Biochemist: The target is the terminase small subunit from Smoothievirus, possibly just one domain of it: MTPAEHYRAAVDLARESDQLARAILNQRSSVDPLNPVSMARLNGSISRVEQLQMRAQTQALLSIAAANLPLTALIGADADPED

The starting binder is a nanobody, numbered sequentially along its chain: EVQLVESGGGLVQPGGSLRLSCAASGRTSIIGTMAWFRQAPGQEREFVAGIYTFTGETLYADSVRGRFTNSRDNSKNTLYLQMNSLRAEDTAVYYCAADTNLLSDFSTDENSYDYWGQGTLVTVSS

Folding the sequences together gives this model.
């Protein structure tokens, strides 16, 4: 993947994470802490926010790493620049 | 906004198998439950199967338990219903539905679901 593709993936994952986190917070008052299903769903949805955040960070780091590859590695690897 | 598109319906013999697909697009990250409902001619729409998208937990109607399997491909935001050992009483229009209730238990009430597909016809006949 190109640096730009990694950057866009990072932005998209961060946006998904934020949308989900806001939706969880908006529905937080409906949580019944005495209901195991409600608590399992809270934990499962929070875990997804964390997974999305970690994947966004990974893509952001790959964007930086890919942007620092030497020119010869990019030219020789069939790089696919945008038209 | 969420769009749901079903596919995979058709004609099949009793005892046969069929796999339905439901492709979700739009704001899919906030979908809590995806579910299948079905409606036979002259009947009310009934719950068939549901899956909670964040944990993979599933619920099945008693009439399909052991014969139908709900699964989800997270990479494509696609819900599948594998239908095995099909019977004439499984003949119906099958609908994909989704809700945004992230923290509530499964609902089998169609009115709890915010988004619906157009439906796909399954006919089980010899």
């Amino acid at each position: 993947m190109t640096p730009a593709e990694h950057y866009r993936a990072a932005v998209d994952l961060a946006r998904e994470s934020d949308q989900l986190a806001r939706a969880i917070l908006n529905q937080r008052s409906s949580v019944d802490p005495l209901n195991p299903v409600s608590m399992a769903r809270l934990n499962g949805s929070i875990s997804r926010v964390e997974q999305l955040q970690m994947r966004a960070q990974t893509q952001a780091l790959l964007s930086i790493a890919a942007a620092n590859l030497p020119l010869t590695a990019l030219i020789g690897a069939d790089a696919d620049p945008e038209d | 906004e969420v769009q749901l598109v079903e596919s995979g319906g058709g004609l099949v013999q009793p005892g046969g198998s069929l796999r339905l697909s439901c492709a979700a697009s739009g704001r899919t990250s906030i979908i809590g439950t995806m579910a299948w409902f079905r409606q036979a001619p002259g009947q009310e729409r009934e719950f068939v199967a549901g899956i909670y998208t964040f944990t993979g937990e599933t619920l099945y109607a008693d009439s399909v338990r052991g014969r139908f399997t709900n699964s989800r491909d997270n990479s494509k935001n696609t819900l599948y219903l594998q239908m095995n050992s099909l019977r004439a009483e499984d003949t119906a229009v099958y609908y994909c539905a989704a809700d945004t209730n992230l923290l509530s238990d499964f609902s089998t009430d169609e009115n709890s679901y915010d988004y619906w597909g157009q439906g796909t016809l399954v006919t089980v006949s010899s």

How does it sit?

Structural biologist: Against a mostly helical surface. CDR1 touches target E16 and Q19, CDR2 reaches R41 and its surroundings, and CDR3 runs from L20 and Q27 across to V37 and R41. All structures here, and all verdicts on whether binding rises, falls or holds, are computed rather than measured.

Biochemist: What happens with Y52→E, S104→Q and F106→D?

Structural biologist: That candidate is inferior by the score. Binder Y52 packed on target R41 and hydrogen-bonded to its backbone, S104 made a backbone hydrogen bond to R41, and F106 grazed it. Acids near an arginine sound attractive, but two rings are gone and no reliable pose emerges.

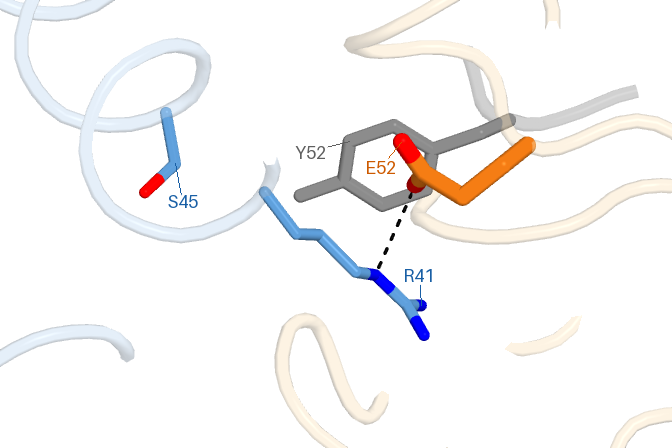
Y52→E near target R41 and S45, with the old side chain gray, the new one orange and target residues blue. Each close-up shows one of several predicted models, with close polar atoms joined by dashes; the text counts only contacts that most of the models share.

Biochemist: And Y52→E with L103→T and D105→F?

Structural biologist: These are expected to hurt badly. In CDR3, L103 lay against target Q27, V31 and L42, while D105 touched V37 and formed a salt bridge with R41. The pose becomes uncertain, and I can't separate those losses from that of the Y52 ring.

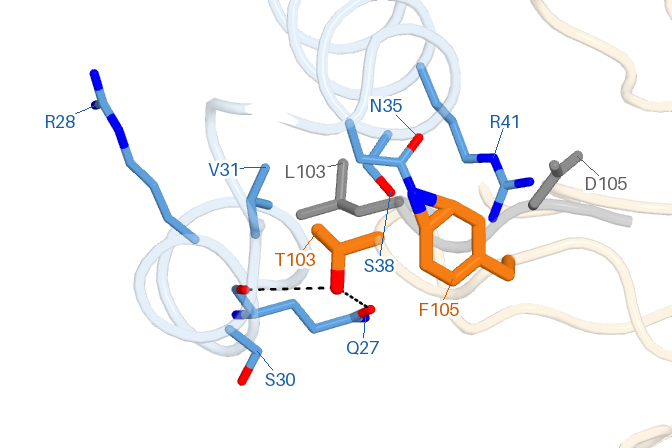
L103→T and D105→F near target Q27, V31 and R41.

Biochemist: What about D105→Q alone?

Structural biologist: It is expected to hurt. Glutamine is longer and neutral, so it cannot keep the salt bridge to target R41. With no trustworthy pose, either length or charge could be responsible.

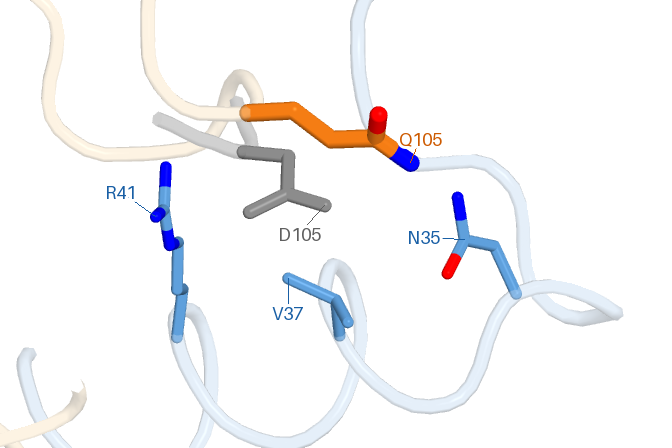
D105→Q near target N35, V37 and R41.

Biochemist: Take S29→H, Y52→K and L102→G.

Structural biologist: Far inferior by the score, with no dependable placement. Binder S29 touched target E16, and L102 covered L20, A23, I24 and Q27. Glycine strips away that hydrophobic cover, and lysine brings positive charge toward R41. Both are plausible costs.

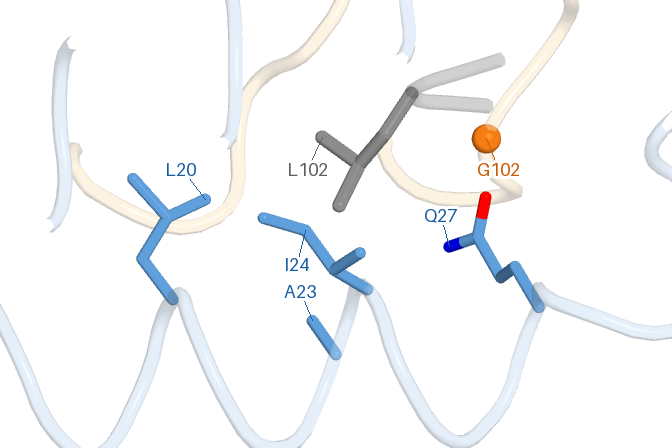
L102→G, laid onto the earlier pose, near target L20, A23, I24 and Q27.

Biochemist: How do Y52→Q, F54→R and L103→I fare?

Structural biologist: They should hurt considerably. F54, in CDR2, rested on target L20, S45 and R48, where an arginine might be repelled by R48. Glutamine removes the ring at 52, and isoleucine moves the branch point at 103. The binding mode is left unresolved.

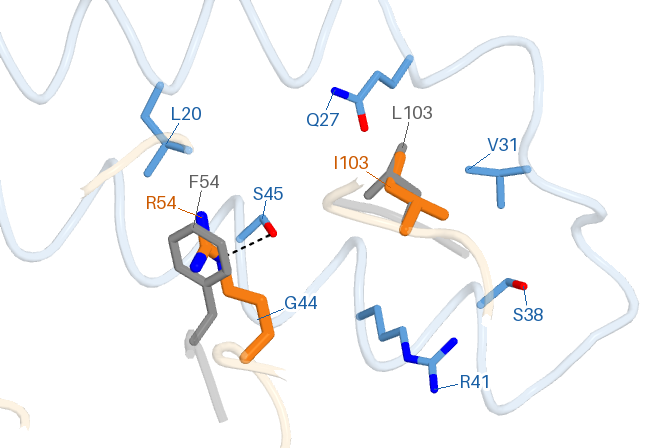
L103→I and F54→R near target L20, Q27, V31 and S45.

Biochemist: And Y52→H, T53→L and L102→Y?

Structural biologist: By the score, much inferior, and without a credible pose. Binder T53 only brushed target R48. Histidine offers R41 a smaller ring, and tyrosine may be too bulky where L102 met the target helix, though no mutation is isolated.

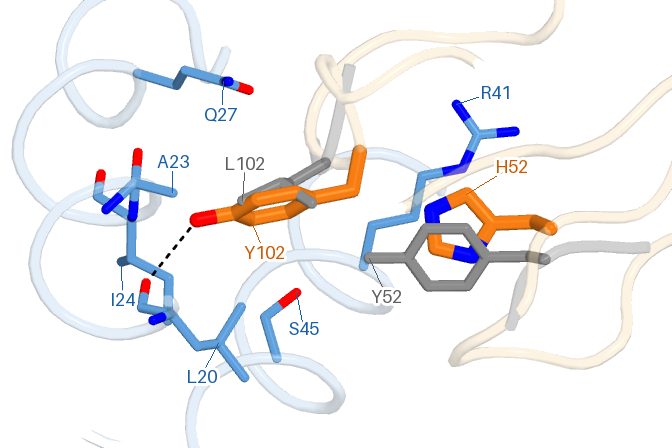
L102→Y and Y52→H near target A23, I24, Q27 and R41.

Biochemist: What does D105→I do?

Structural biologist: It is expected to hurt severely, more than glutamine. Isoleucine might seem suited to target V37, but it gives up all of aspartate's side-chain polar bonding, and the pose is unreliable. I infer that hydrophobic contact isn't enough here.

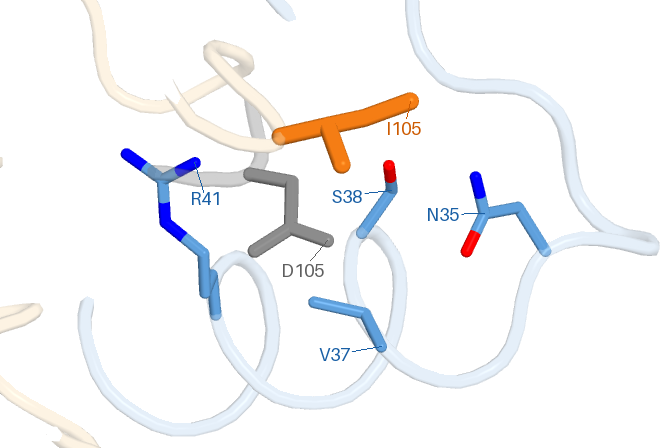
D105→I near target N35, V37 and R41.

Biochemist: And F106→E?

Structural biologist: Far inferior by the score, with no firm pose. The phenylalanine hardly reached target R41, so its contacts don't explain so large a drop. Perhaps a hydrophobic residue here supports the CDR3 loop itself.

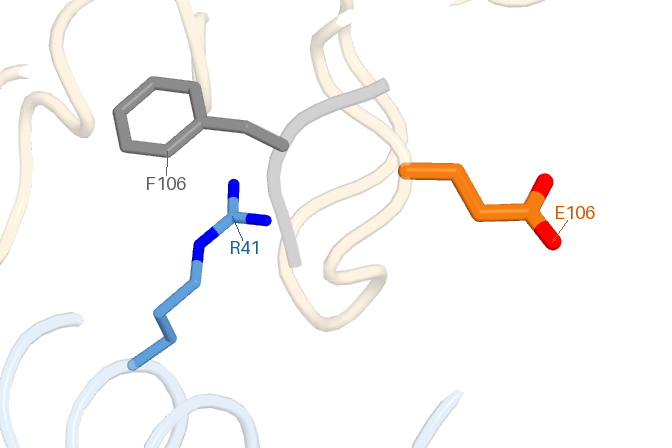
F106→E beside target R41.

Biochemist: Consider T33→V, S104→F and D105→K.

Structural biologist: Together they are expected to hurt greatly. T33, in CDR1, had no consistent target contact. Phenylalanine adds bulk where S104 bonded to target R41, and lysine reverses the charge facing that arginine. Crowding or repulsion could explain why the binder isn't placed convincingly.

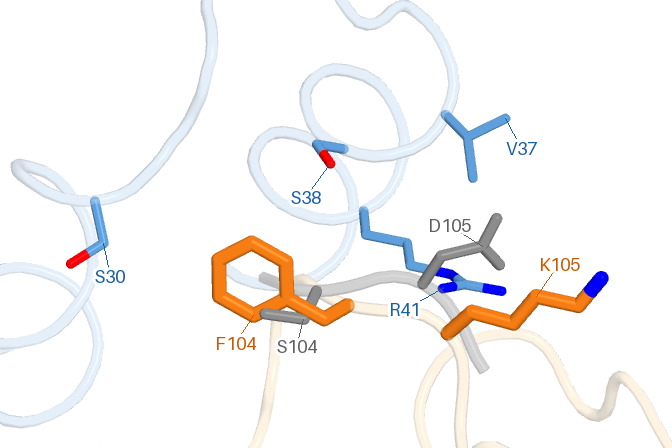
S104→F and D105→K near target V37, S38 and R41.

Biochemist: What about I30→L?

Structural biologist: Inferior by the score. Binder I30 rested against target Q19, and the leucine version has no dependable pose. The two are isomers, so shape may matter, but the contacts don't show how.

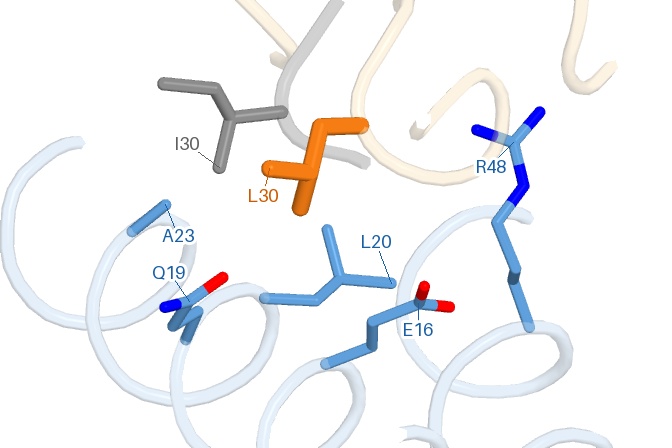
I30→L near target Q19, L20 and A23.

Biochemist: And T100→M, L103→F and F106→I?

Structural biologist: That candidate is about level by the score, so the starting design remains the running best. F103 keeps leucine's partners, adds target I24, R28, R41 and S45, and makes a backbone hydrogen bond to R41. Binder I30 shifts from Q19 to L20, and T55 meets A40 and R41.

However, M100 loses threonine's backbone bond to Q27, I106 has no steady contact, and Y52's hydrogen bond and binder E57's salt bridge to R41 disappear. Extra packing seems to offset lost polar bonds.

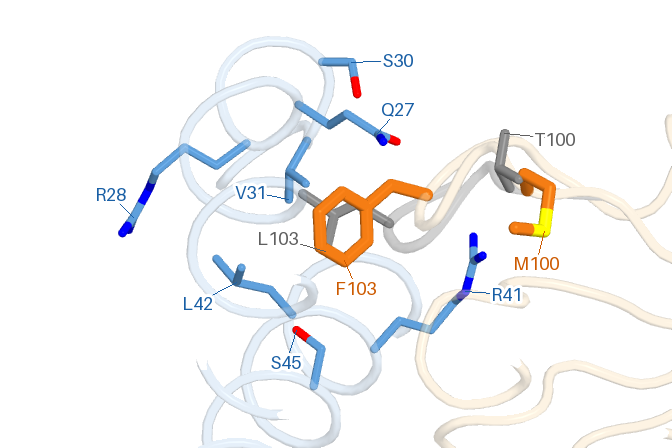
L103→F and T100→M near target Q27, V31, R41 and L42.

Biochemist: How does S29→R come out?

Structural biologist: It is expected to hurt. Serine sat against target E16, so arginine could in principle form a salt bridge, but no convincing pose supports one. A nearby opposite charge evidently isn't sufficient.

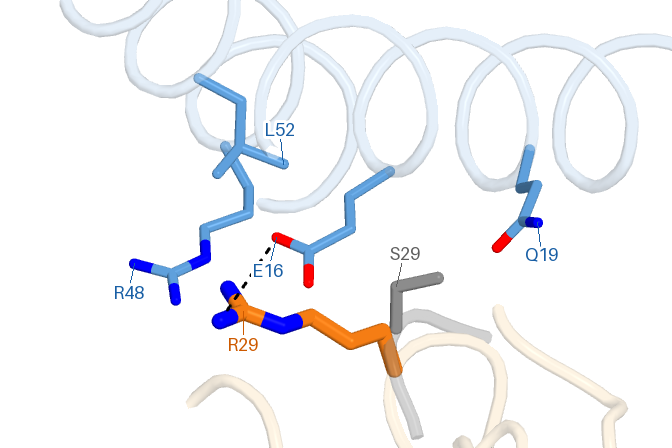
S29→R near target E16, Q19 and R48.

Biochemist: And F106→W?

Structural biologist: Superior by the score, and it becomes the running best. Tryptophan packs on target R41, which phenylalanine only skimmed; a broad aromatic face suits arginine's flat, charged end. Binder D105 gains a hydrogen bond to target N35. The salt bridges from E57 and D105 to R41 go, as does L102's contact with L20, so those appear dispensable in this arrangement.

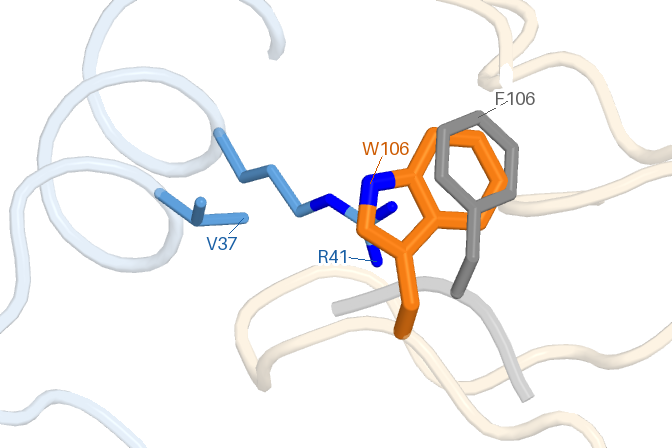
F106→W near target V37 and R41.

Biochemist: With W106 in place, what about D105→P?

Structural biologist: That should hurt a great deal. Aspartate was bonding to target N35 and touching V37. Proline lacks the polar side chain and constrains the backbone, either of which might explain the uncertain pose.

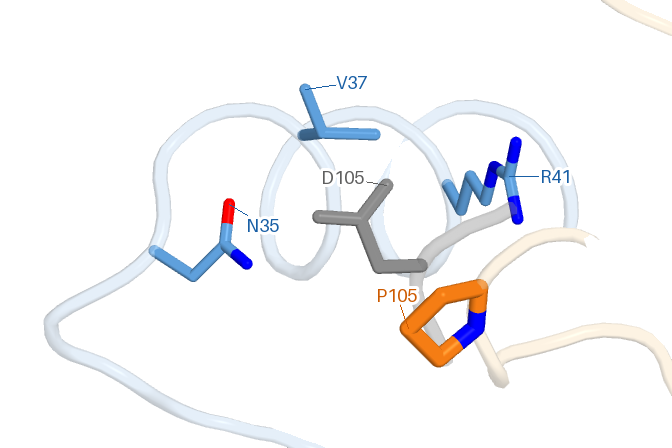
D105→P near target N35, V37 and R41.

Biochemist: And R27→K, L103→H and D105→N?

Structural biologist: The score makes this far inferior, with no settled placement. Binder R27 scarcely touched target Q19. Histidine puts a polar ring where leucine met V31 and L42, and asparagine removes the charge beside N35. Their separate effects are unknown.

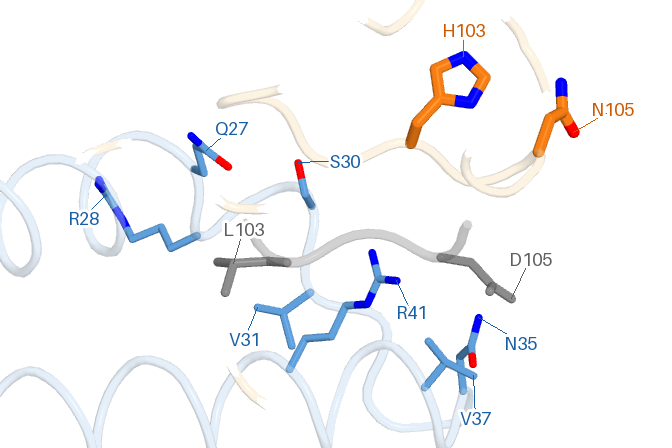
L103→H and D105→N, laid onto the earlier pose, near target V31, N35 and R41.

Biochemist: What does S29→M do?

Structural biologist: It is expected to hurt heavily. In the running best, serine touches target E16 and hydrogen-bonds to Q19. Methionine has no hydroxyl, which may be the problem, although the pose is too doubtful to tell.

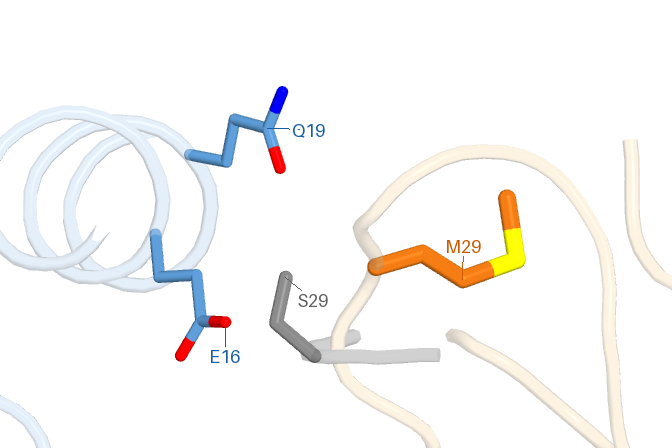
S29→M, laid onto the earlier pose, near target E16 and Q19.

Biochemist: And S29→Y, Y52→F and S104→T?

Structural biologist: They are expected to help, and all three join W106 in the running best. Y29 keeps the E16 contact and the Q19 hydrogen bond, and also packs on Q19. F52 still lies on target R41 without tyrosine's hydrogen bond, and T104 retains the backbone bond to R41. Binder L102 gains a backbone bond to S45, while I30 leaves A23. Credit belongs to the combination.

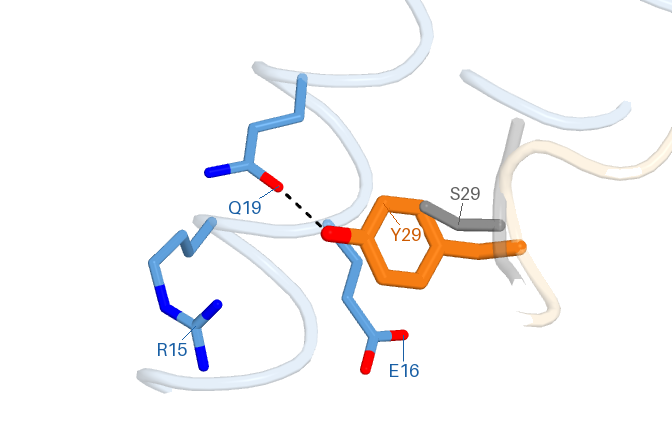
S29→Y near target R15, E16 and Q19.

Biochemist: What about L103→G?

Structural biologist: Greatly inferior by the score. Leucine lay against target I24, Q27, V31 and L42, with a backbone bond to S38. Glycine leaves that largely hydrophobic patch uncovered and loosens the loop, probably explaining why no clear pose remains.

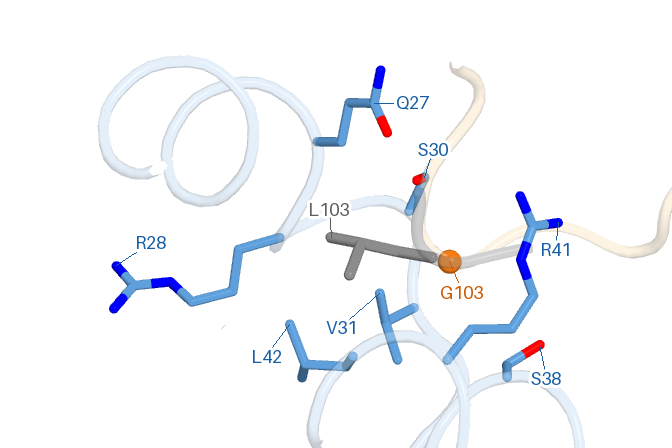
L103→G near target Q27, V31 and L42.

Biochemist: And Y29→H, F54→Q and T55→R?

Structural biologist: These are expected to hurt substantially, leaving the placement unclear. Histidine shortens the reach toward target E16 and Q19, and glutamine removes the ring from L20, G44, S45 and R48. Binder T55 just grazed A40 and G44, where arginine would add bulk and charge near R41. Any of these could contribute.

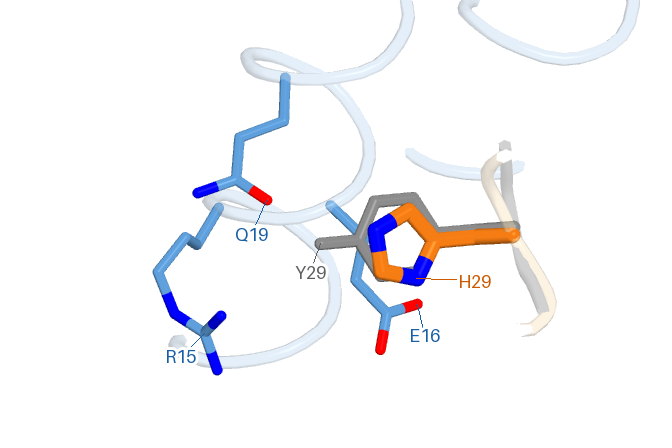
Y29→H, laid onto the earlier pose, near target R15, E16 and Q19.

Biochemist: Which design comes out best overall?

Structural biologist: The one carrying S29→Y, Y52→F, S104→T and F106→W. It is far superior to the start by the score, though its predicted interface is only moderately confident.

Its sequence is: EVQLVESGGGLVQPGGSLRLSCAASGRTYIIGTMAWFRQAPGQEREFVAGIFTFTGETLYADSVRGRFTNSRDNSKNTLYLQMNSLRAEDTAVYYCAADTNLLTDWSTDENSYDYWGQGTLVTVSS

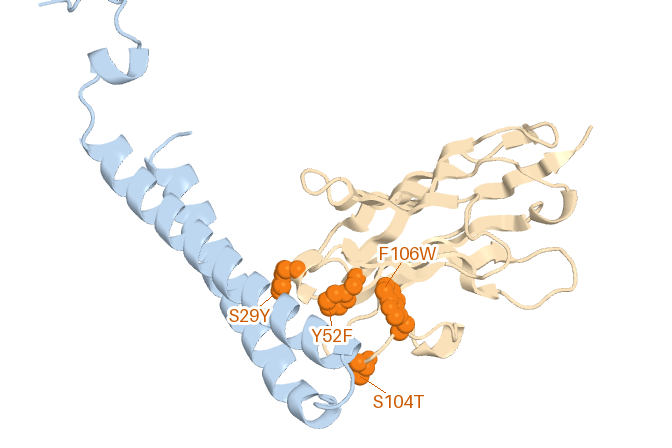
The final complex, with the target pale blue, the binder pale orange and side chains that differ from the start as orange spheres.

Biochemist: So what does this target want from a binder?

Structural biologist: The predictions favor aromatic packing around target R41, from binder F52 and especially W106, with a small residue at 104 bonding through its backbone. They favor hydrophobic side chains against the helices: F54 over target L20 and R48, L102 over A23 and I24, and leucine, or possibly phenylalanine, at 103 over V31 and L42. Backbone bonds from T100 and L102 hold target Q27.

At the edges, they favor aspartate at 105, beside target N35 and V37, and a hydroxyl-bearing residue at 29, by E16 and Q19. Isoleucine is preferred to leucine at 30. They disfavor glycine at 103, glutamate at 106, arginine or methionine at 29, and glutamine, isoleucine or proline at 105. Above all, they give no support to adding a charge simply because the opposite charge lies nearby.